Target, a pyridoxamine 5'-phosphate oxidase family protein from Pseudonocardiaceae: MSETAVSALARTTLAAHQSLYLATAGASGPWVNGVFFAEADLFTLVLVLEQRGRTLAAIRENPVASVIVSTGSPADPFLQASVRVEILDGDEAQAARDLLVAKVPYATPFLDTPIETVRLHVDSWRVTDIPNGMLPGRELAAV

Starting binder, a 113-residue nanobody numbered sequentially rather than by an antibody scheme: QVQLVESGGGLVQPGRSLRLSCAASGYDFSGSAMAWYRQAPGKQRELVASIAHSGYTYYADSVKGRFTISRDNGKNTVYLQMNSLKPEDTAVYYCNVNAGKYWGQGTQVTVSS

The two are predicted to dock like this:
């Protein structure tokens, strides 16, 4: 499968999902959370986290996390990555929230609660698609 | 270096149309979400329309049915077709790429008799 085809599969997989699972590794050990997200580009995701939640607390201790974008079945295409988390403020945070609710309107009530807005930076996706013979997954690097 | 250049603004009468363009250079934005924002004097900047890389679009309620966002990835450009313009559409319109990461300098749209 060409790099263009792997890129297209990654893009369609991101567009087809409204949530991801975000795994963090703070002082209390591993933690995983289901979170709504939107893609700002193929290698940049935006989302919001509860200000007093375990996920954000872990990120403040260790801004490196992992994500999986999946239906929950490994028989469907899925994406995995290590990410670096950037906490946003000001106009950037507002634009990220605007993008999130444009994709996921039912995330809107969460924006009225104490949240922080974050951007996830992906250096490389691992793209897995077992029915189409993409196992082990293909690496799709940013650049 | 990344630059966004808006064009197509101007002074028009109510009910007329304008088409805004935002051309990007220094970065290929074909994979990015793109948006138009506007800011009227004394008001906060507000989202007008956005378009995902997939083609999925969003519109503010105040412009639905009158404005259309589109993109031409071959030209690294996003457009805003603004039909049936009203005085309340008067604002500086800003192009935005990558959810707030890159902003243009703005183009003025004035709708007045």
């Amino acid at each position: 499968m060409s790099e263009t085809a792997v890129s297209a599969l990654a893009r369609t997989t991101l567009a087809a999902h409204q949530s991801l699972y975000l795994a963090t590794a703070g002082a209390s050990g591993p933690w995983v959370n289901g979170v709504f997200f939107a893609e700002a580009d193929l290698f940049t995701l935006v989302l919001v986290l509860e200000q007093r939640g375990r996920t954000l607390a872990a990120i403040r201790e260790n801004p490196v996390a992992s994500v999986i974008v999946s239906t929950g079945s490994p028989a469907d295409p899925f994406l995995q990555a290590s990410v670096r988390v950037e906490i946003l403020d000001g106009d950037e945070a507002q634009a990220a929230r605007d993008l999130l609710v444009a994709k996921v309107p039912y995330a809107t009530p969460f924006l009225d609660t104490p949240i922080e807005t974050v951007r996830l930076h992906v250096d490389s996706w691992r793209v897995t698609d077992i029915p189409n013979g993409m196992l082990p997954g293909r690496e799709l690097a940013a650049v | 270096q990344v630059q966004l250049v808006e064009s197509g603004g101007g002074l028009v009468q109510p009910g007329r149309s304008l088409r805004l363009s935002c051309a990007a250079s220094g970065y290929d934005f074909s994979g990015s979400a793109m948006a138009w924002y506007r800011q009227a004097p004394g008001k906060q900047r507000e989202l007008v329309a956005s378009i995902a890389h997939s083609g999925y679009t969003y519109y503010a309620d105040s412009v639905k049915g009158r404005f259309t966002i589109s993109r031409d990835n071959g030209k690294n450009t996003v457009y805003l077709q603004m039909n049936s313009l009203k005085p309340e559409d008067t604002a500086v319109y800003y192009c935005n790429v990558n959810a707030g990461k890159y902003w243009g300098q703005g183009t003025q749209v004035t709708v007045s008799s």

The site combines a target strand carrying E39, A40 and D41 with neighboring helices. In the binder's CDR1, A33 makes a backbone-to-backbone hydrogen bond with target A40 and rests against A40 and L99. Binder Y27 and N98 hydrogen-bond to target D41, and binder H53 lies against target R11 and E39. Along the target helix bearing A95, D98, L99 and A102 sit the binder's framework residues Y37 and L47, together with its Y58 and A99.

Every gain, loss or lack of change described here is a computed estimate, as is every structure, and none is measured.

## Variant 1: S54F+K101W

S54F+K101W gives a large predicted loss against the starting design, the first parent sequence. Binder S54 in CDR2 only grazes target A15, and binder K101 in CDR3 lies loosely beside target E92 and R119. With bulky aromatics at both positions, the complex cannot be modelled reliably, and the two effects cannot be separated.

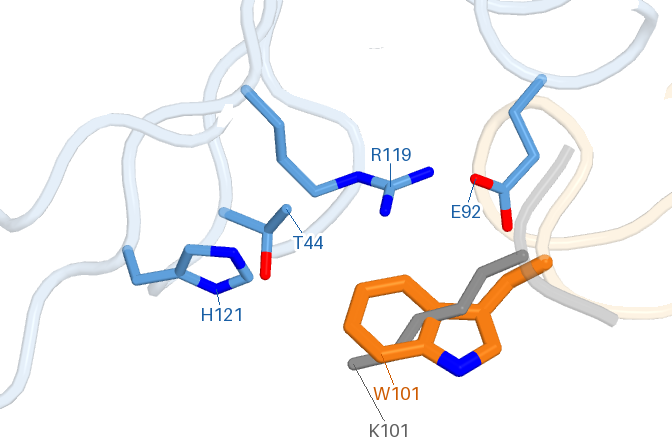
K101W near target T44, E92, R119 and H121, with the old side chain in gray, the new one in orange and target residues in blue. The close-ups each come from a single predicted structure, whose polar contacts are dashed; a bond that most other predictions lack is treated as absent in the text.

## Variant 2: S32N

S32N is expected to make a weaker binder. This CDR1 position has only marginal contact with target A40 and D41 as either serine or asparagine, but binder H53 loses its packing against target E39. The larger amide may shift the neighboring CDR2 loop. The parent sequence keeps S32.

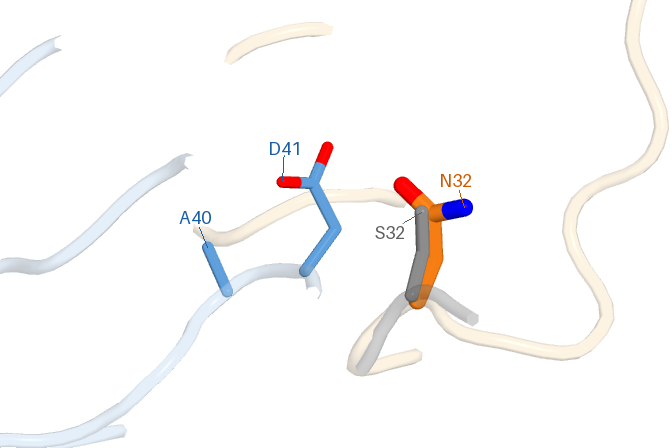
S32N beside target A40 and D41.

## Variant 3: S54R

S54R is computed to be unfavorable. The small serine sits at the rim of the interface near target A15, and the arginine variant has no dependable bound arrangement. A long cation may fit poorly beside the helix that carries target R11, though there are no contacts to confirm this.

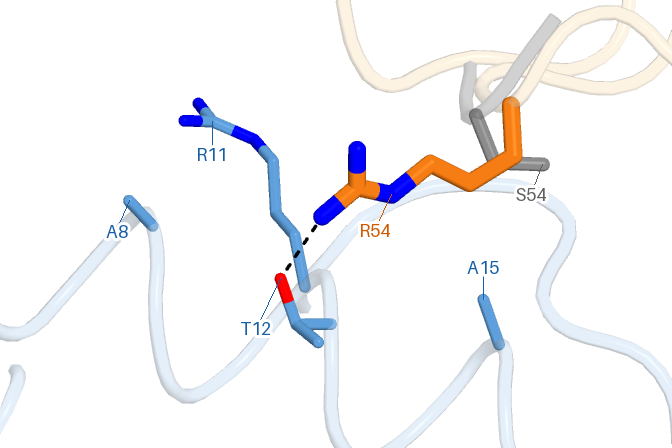
S54R with target A8, R11, T12 and A15.

## Variant 4: K101G

With K101G, the nanobody is expected to be a much weaker binder. The lysine makes only slight contact with target E92 and R119, yet without it the binder's placement becomes uncertain. Glycine removes a positive charge near E92 and makes the CDR3 backbone more flexible, and either change could matter.

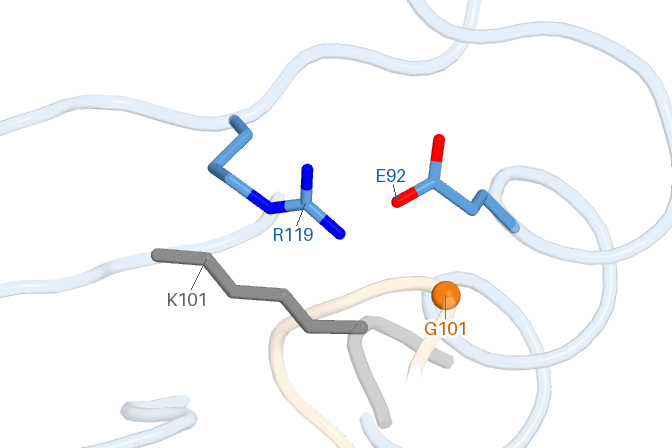
K101G near target E92 and R119, with the variant superimposed on the earlier design's pose.

## Variant 5: S32Y+H53Y

S32Y+H53Y is computed to be strongly unfavorable. In the parent sequence, binder S32 is close to target A40 and D41, while binder H53 lies against target R11 and E39. No trustworthy pose emerges for the variant. The tyrosines may crowd the target strand, but neither can be blamed individually.

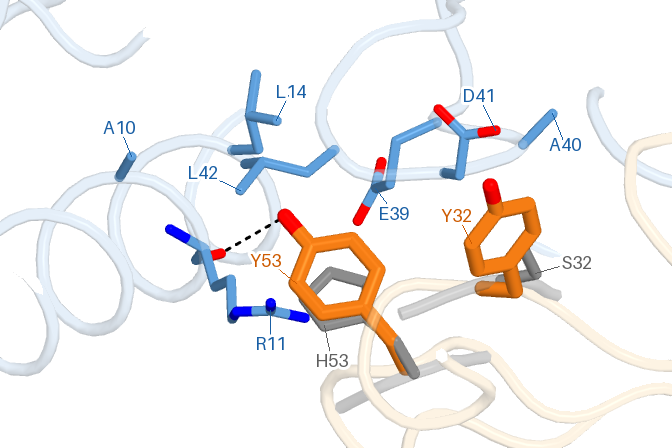
S32Y+H53Y among target residues including R11, E39, A40 and D41.

## Variant 6: Y56K+G100D

Y56K+G100D brings a large predicted loss. Binder Y56 in CDR2 skims target A102 and K103, and binder G100 in CDR3 skims target E92, A95 and R119. The variant does not settle into a clear binding mode. Each mutation could bring like charges together, lysine near target K103 and aspartate near target E92, so repulsion is plausible at either site.

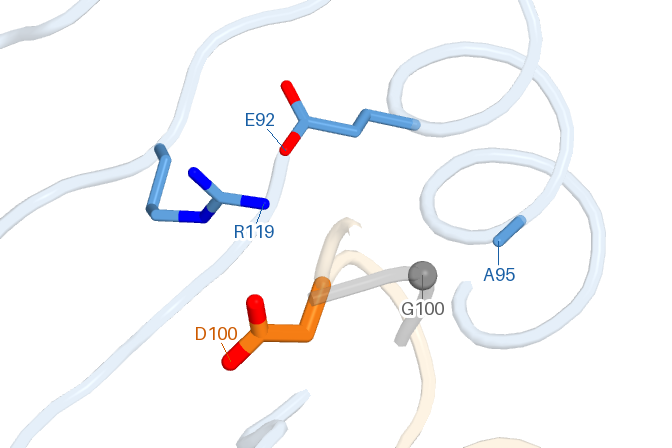
G100D with target E92, A95 and R119.

## Variant 7: K101A

K101A is computed to be highly unfavorable. As with glycine, removing the lysine beside target E92 and R119 leaves the complex poorly defined. Alanine does not loosen a backbone as glycine does, so the shared result suggests that the lysine side chain itself matters. The starting design is still the parent sequence.

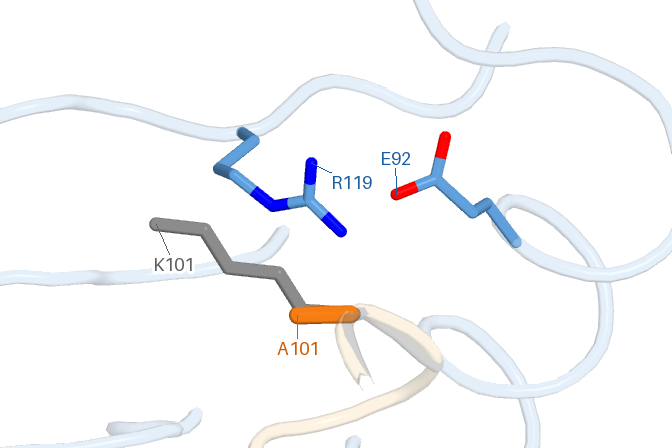
K101A beside target E92 and R119.

## Variant 8: Y56L

Y56L yields a predicted gain and enters the parent sequence. Both tyrosine and leucine touch target A102 and K103 only lightly, so the contacts do not explain the difference. One possibility is that a compact aliphatic group better suits the methyl of A102 and the hydrocarbon stem of K103.

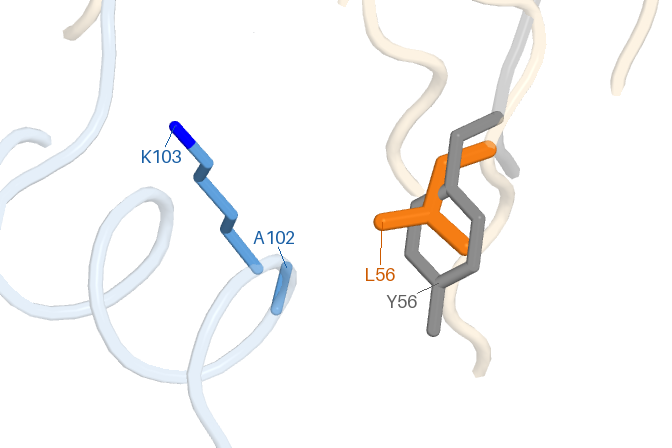
Y56L beside target A102 and K103.

## Variant 9: K101H

K101H is expected to make a much weaker binder than the new parent sequence. Histidine forms a hydrogen bond to target R119, where lysine only brushes R119 and E92, but this does not compensate. Every replacement tried at binder position 101 gives up a long, positively charged side chain, which suggests that attraction to target E92 counts even without a steady salt bridge.

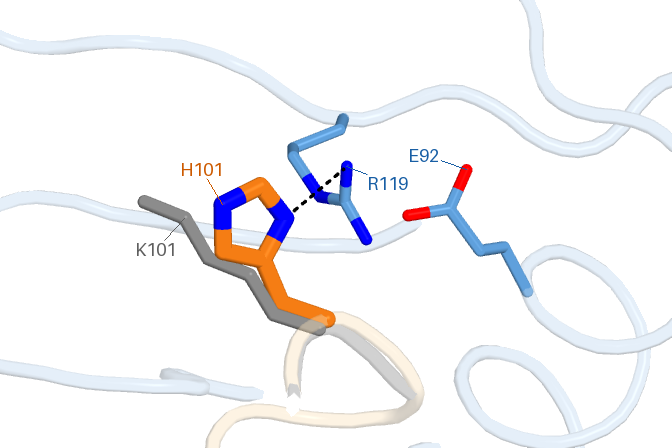
K101H with target E92 and R119.

## Variant 10: G31D

G31D is computed to be favorable and is carried forward alongside Y56L. The CDR1 glycine hardly engages target R11, A40, D41 or L42. Aspartate forms a salt bridge with R11, packs against L42 and makes a backbone hydrogen bond with that leucine. Elsewhere, binder A33 picks up packing against target A40, a contact also seen in the starting design, and binder R45 gains a salt bridge to target D91. Giving the target's R11 an acidic partner is the most direct explanation, though the other adjustments may contribute.

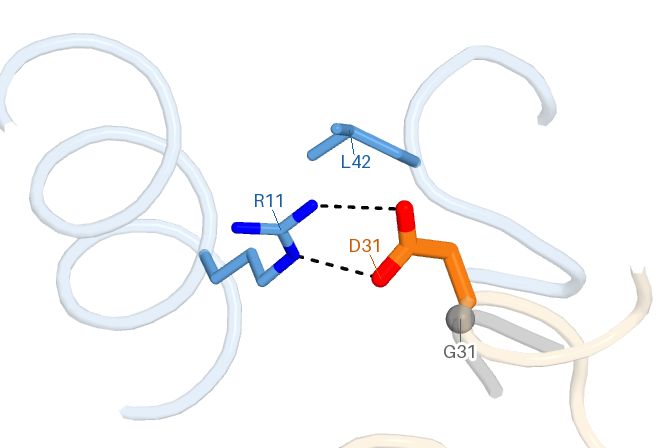
G31D with target R11 and L42.

## Variant 11: Y27N+S32N

The Y27N+S32N variant is expected to be a stronger binder and becomes the parent sequence. Binder position 27 gives up its hydrogen bond to target D41 and keeps no lasting target contact, while position 32 remains loosely beside target A40 and D41. The backbone bond from binder D31 to target L42 disappears, as does the salt bridge from binder R45 to target D91.

These lost contacts do not account for a gain. S32N alone is computed to be unfavorable in the starting design, so the difference could come from Y27N, from the pairing, or from the background that now includes G31D and Y56L.

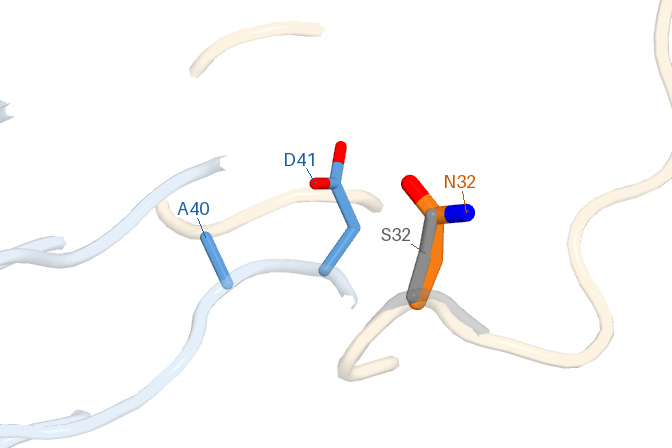
S32N with target A40 and D41.

## Variant 12: N32G

N32G produces a large predicted loss. Binder position 32 stays in slight contact with target A40 and D41, but its surroundings change. Binder D31 comes off target L42 and approaches the like-charged target D41, and binder H53 loses both its hydrogen bond and its packing with target E39. In this background, N32 probably helps hold CDR1 and CDR2 in place, and it is retained.

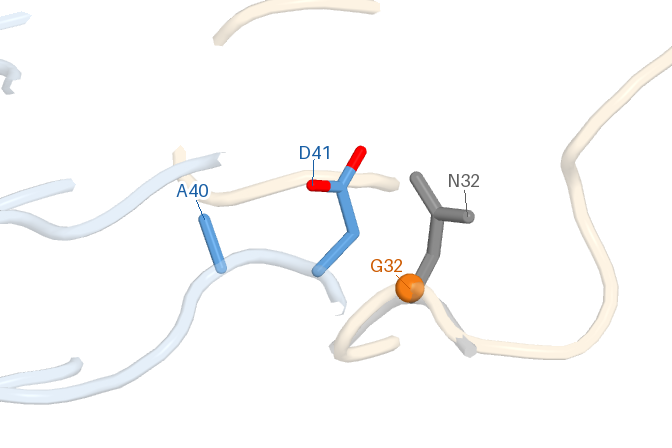
N32G near target A40 and D41.

## Variant 13: N32D+A33Q

N32D+A33Q is computed to be roughly neutral, and the parent sequence stays as it is. Binder D32 puts a negative charge close to target D41. Binder Q33 preserves the alanine's backbone bond to target A40 and its packing against target A40 and L99, as a main-chain bond need not depend on the side chain. Both mutations may be harmless, or their effects may cancel.

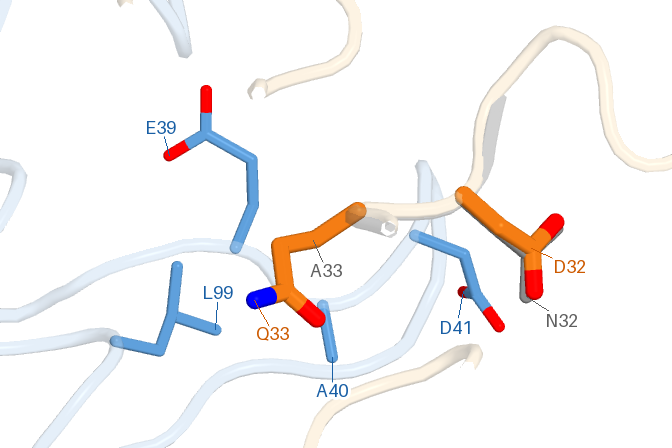
N32D+A33Q with target E39, A40, D41 and L99.

## Variant 14: A99W

For A99W, the predicted loss is large. The binder's CDR3 alanine rests against target L99, whereas tryptophan meets target A40, T44 and R119, with the nanobody docked differently. The indole ring seems too big for the original arrangement.

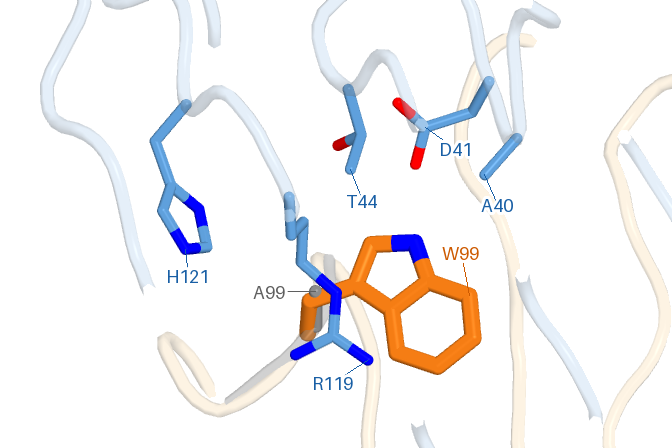
A99W near target A40, D41, T44, R119 and H121, with the old binder superimposed on the new pose.

## Variant 15: S54A+G100T

S54A+G100T is expected to make a much weaker binder. In the parent sequence, binder S54 is at the edge of contact with target A15, as is binder G100 with target E92 and A95. The variant cannot be placed on the target with confidence. Glycine may permit a tight CDR3 turn or a close approach to the helix, but neither mutation of G100 is tested alone.

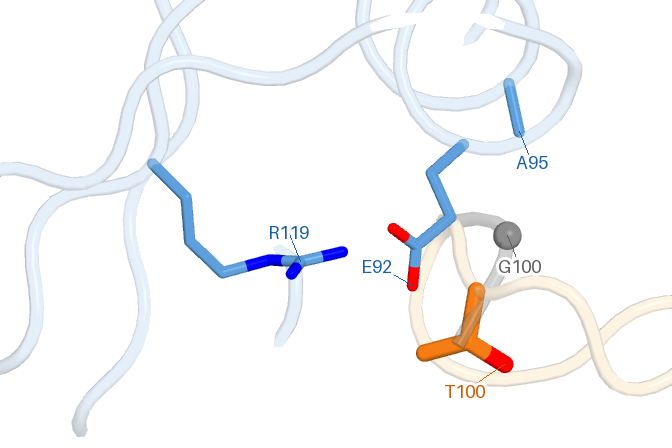
G100T beside target E92, A95 and R119.

## Variant 16: A99V

A99V is computed to be strongly unfavorable and is not kept. Valine maintains the contact with target L99 and also reaches target A40, A95 and A96, while binder N98 loses its packing against target A40. Taken with the tryptophan result, this suggests a tight space where even modest extra bulk displaces neighbors. Touching more of the target does not guarantee a better fit.

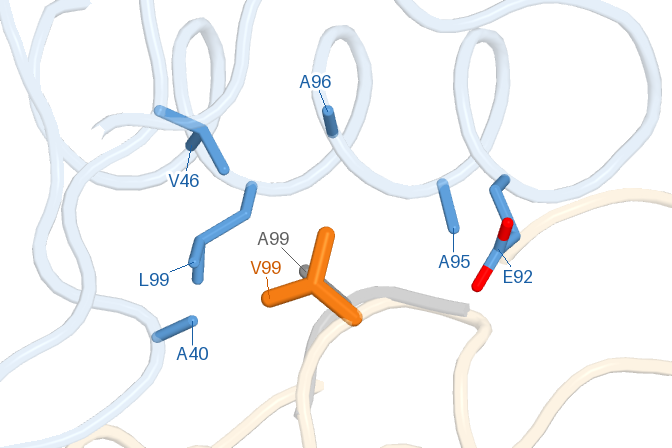
A99V among target A40, V46, E92, A95, A96 and L99.

## Final sequence and site preferences

The best design carries Y27N+G31D+S32N+Y56L: QVQLVESGGGLVQPGRSLRLSCAASGNDFSDNAMAWYRQAPGKQRELVASIAHSGLTYYADSVKGRFTISRDNGKNTVYLQMNSLKPEDTAVYYCNVNAGKYWGQGTQVTVSS

It is expected to be a much stronger binder than the starting design, and its interface is modelled with confidence.

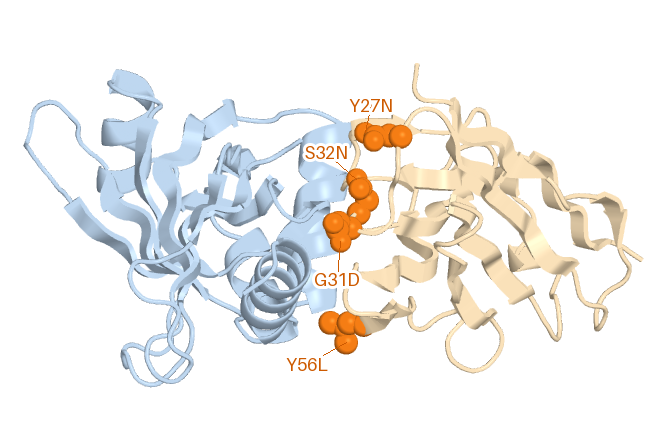
The whole final complex, with the target in pale blue, the binder in pale orange and side chains that differ from the start as orange spheres.

The predictions favor a binder that holds both the target strand and the adjacent helices. On the strand side, binder A33 pairs its backbone with target A40, the amide-bearing N98 hydrogen-bonds to target D41, and H53 hydrogen-bonds to target E39 while lying against R11. An acidic residue at binder position 31 complements target R11 and packs against L42. On the helix side, the binder presents aromatic and aliphatic groups: Y37 against target A95 and D98, with a hydrogen bond to the latter, L47 against D98, Y58 against A102, and L56 against K103. Binder Y37, L47, Y58 and N98 are never varied, so their roles rest on modelled contacts alone.

Within the binder, the predictions also favor a small alanine at 99, lysine at 101 despite its light contact, and asparagines at 27 and 32 together in the final background. They disfavor added bulk at 99, glycine at 32 and arginine at 54. Keeping H53 and G100 is the cautious choice, although the predicted losses on replacing them come only from paired mutations.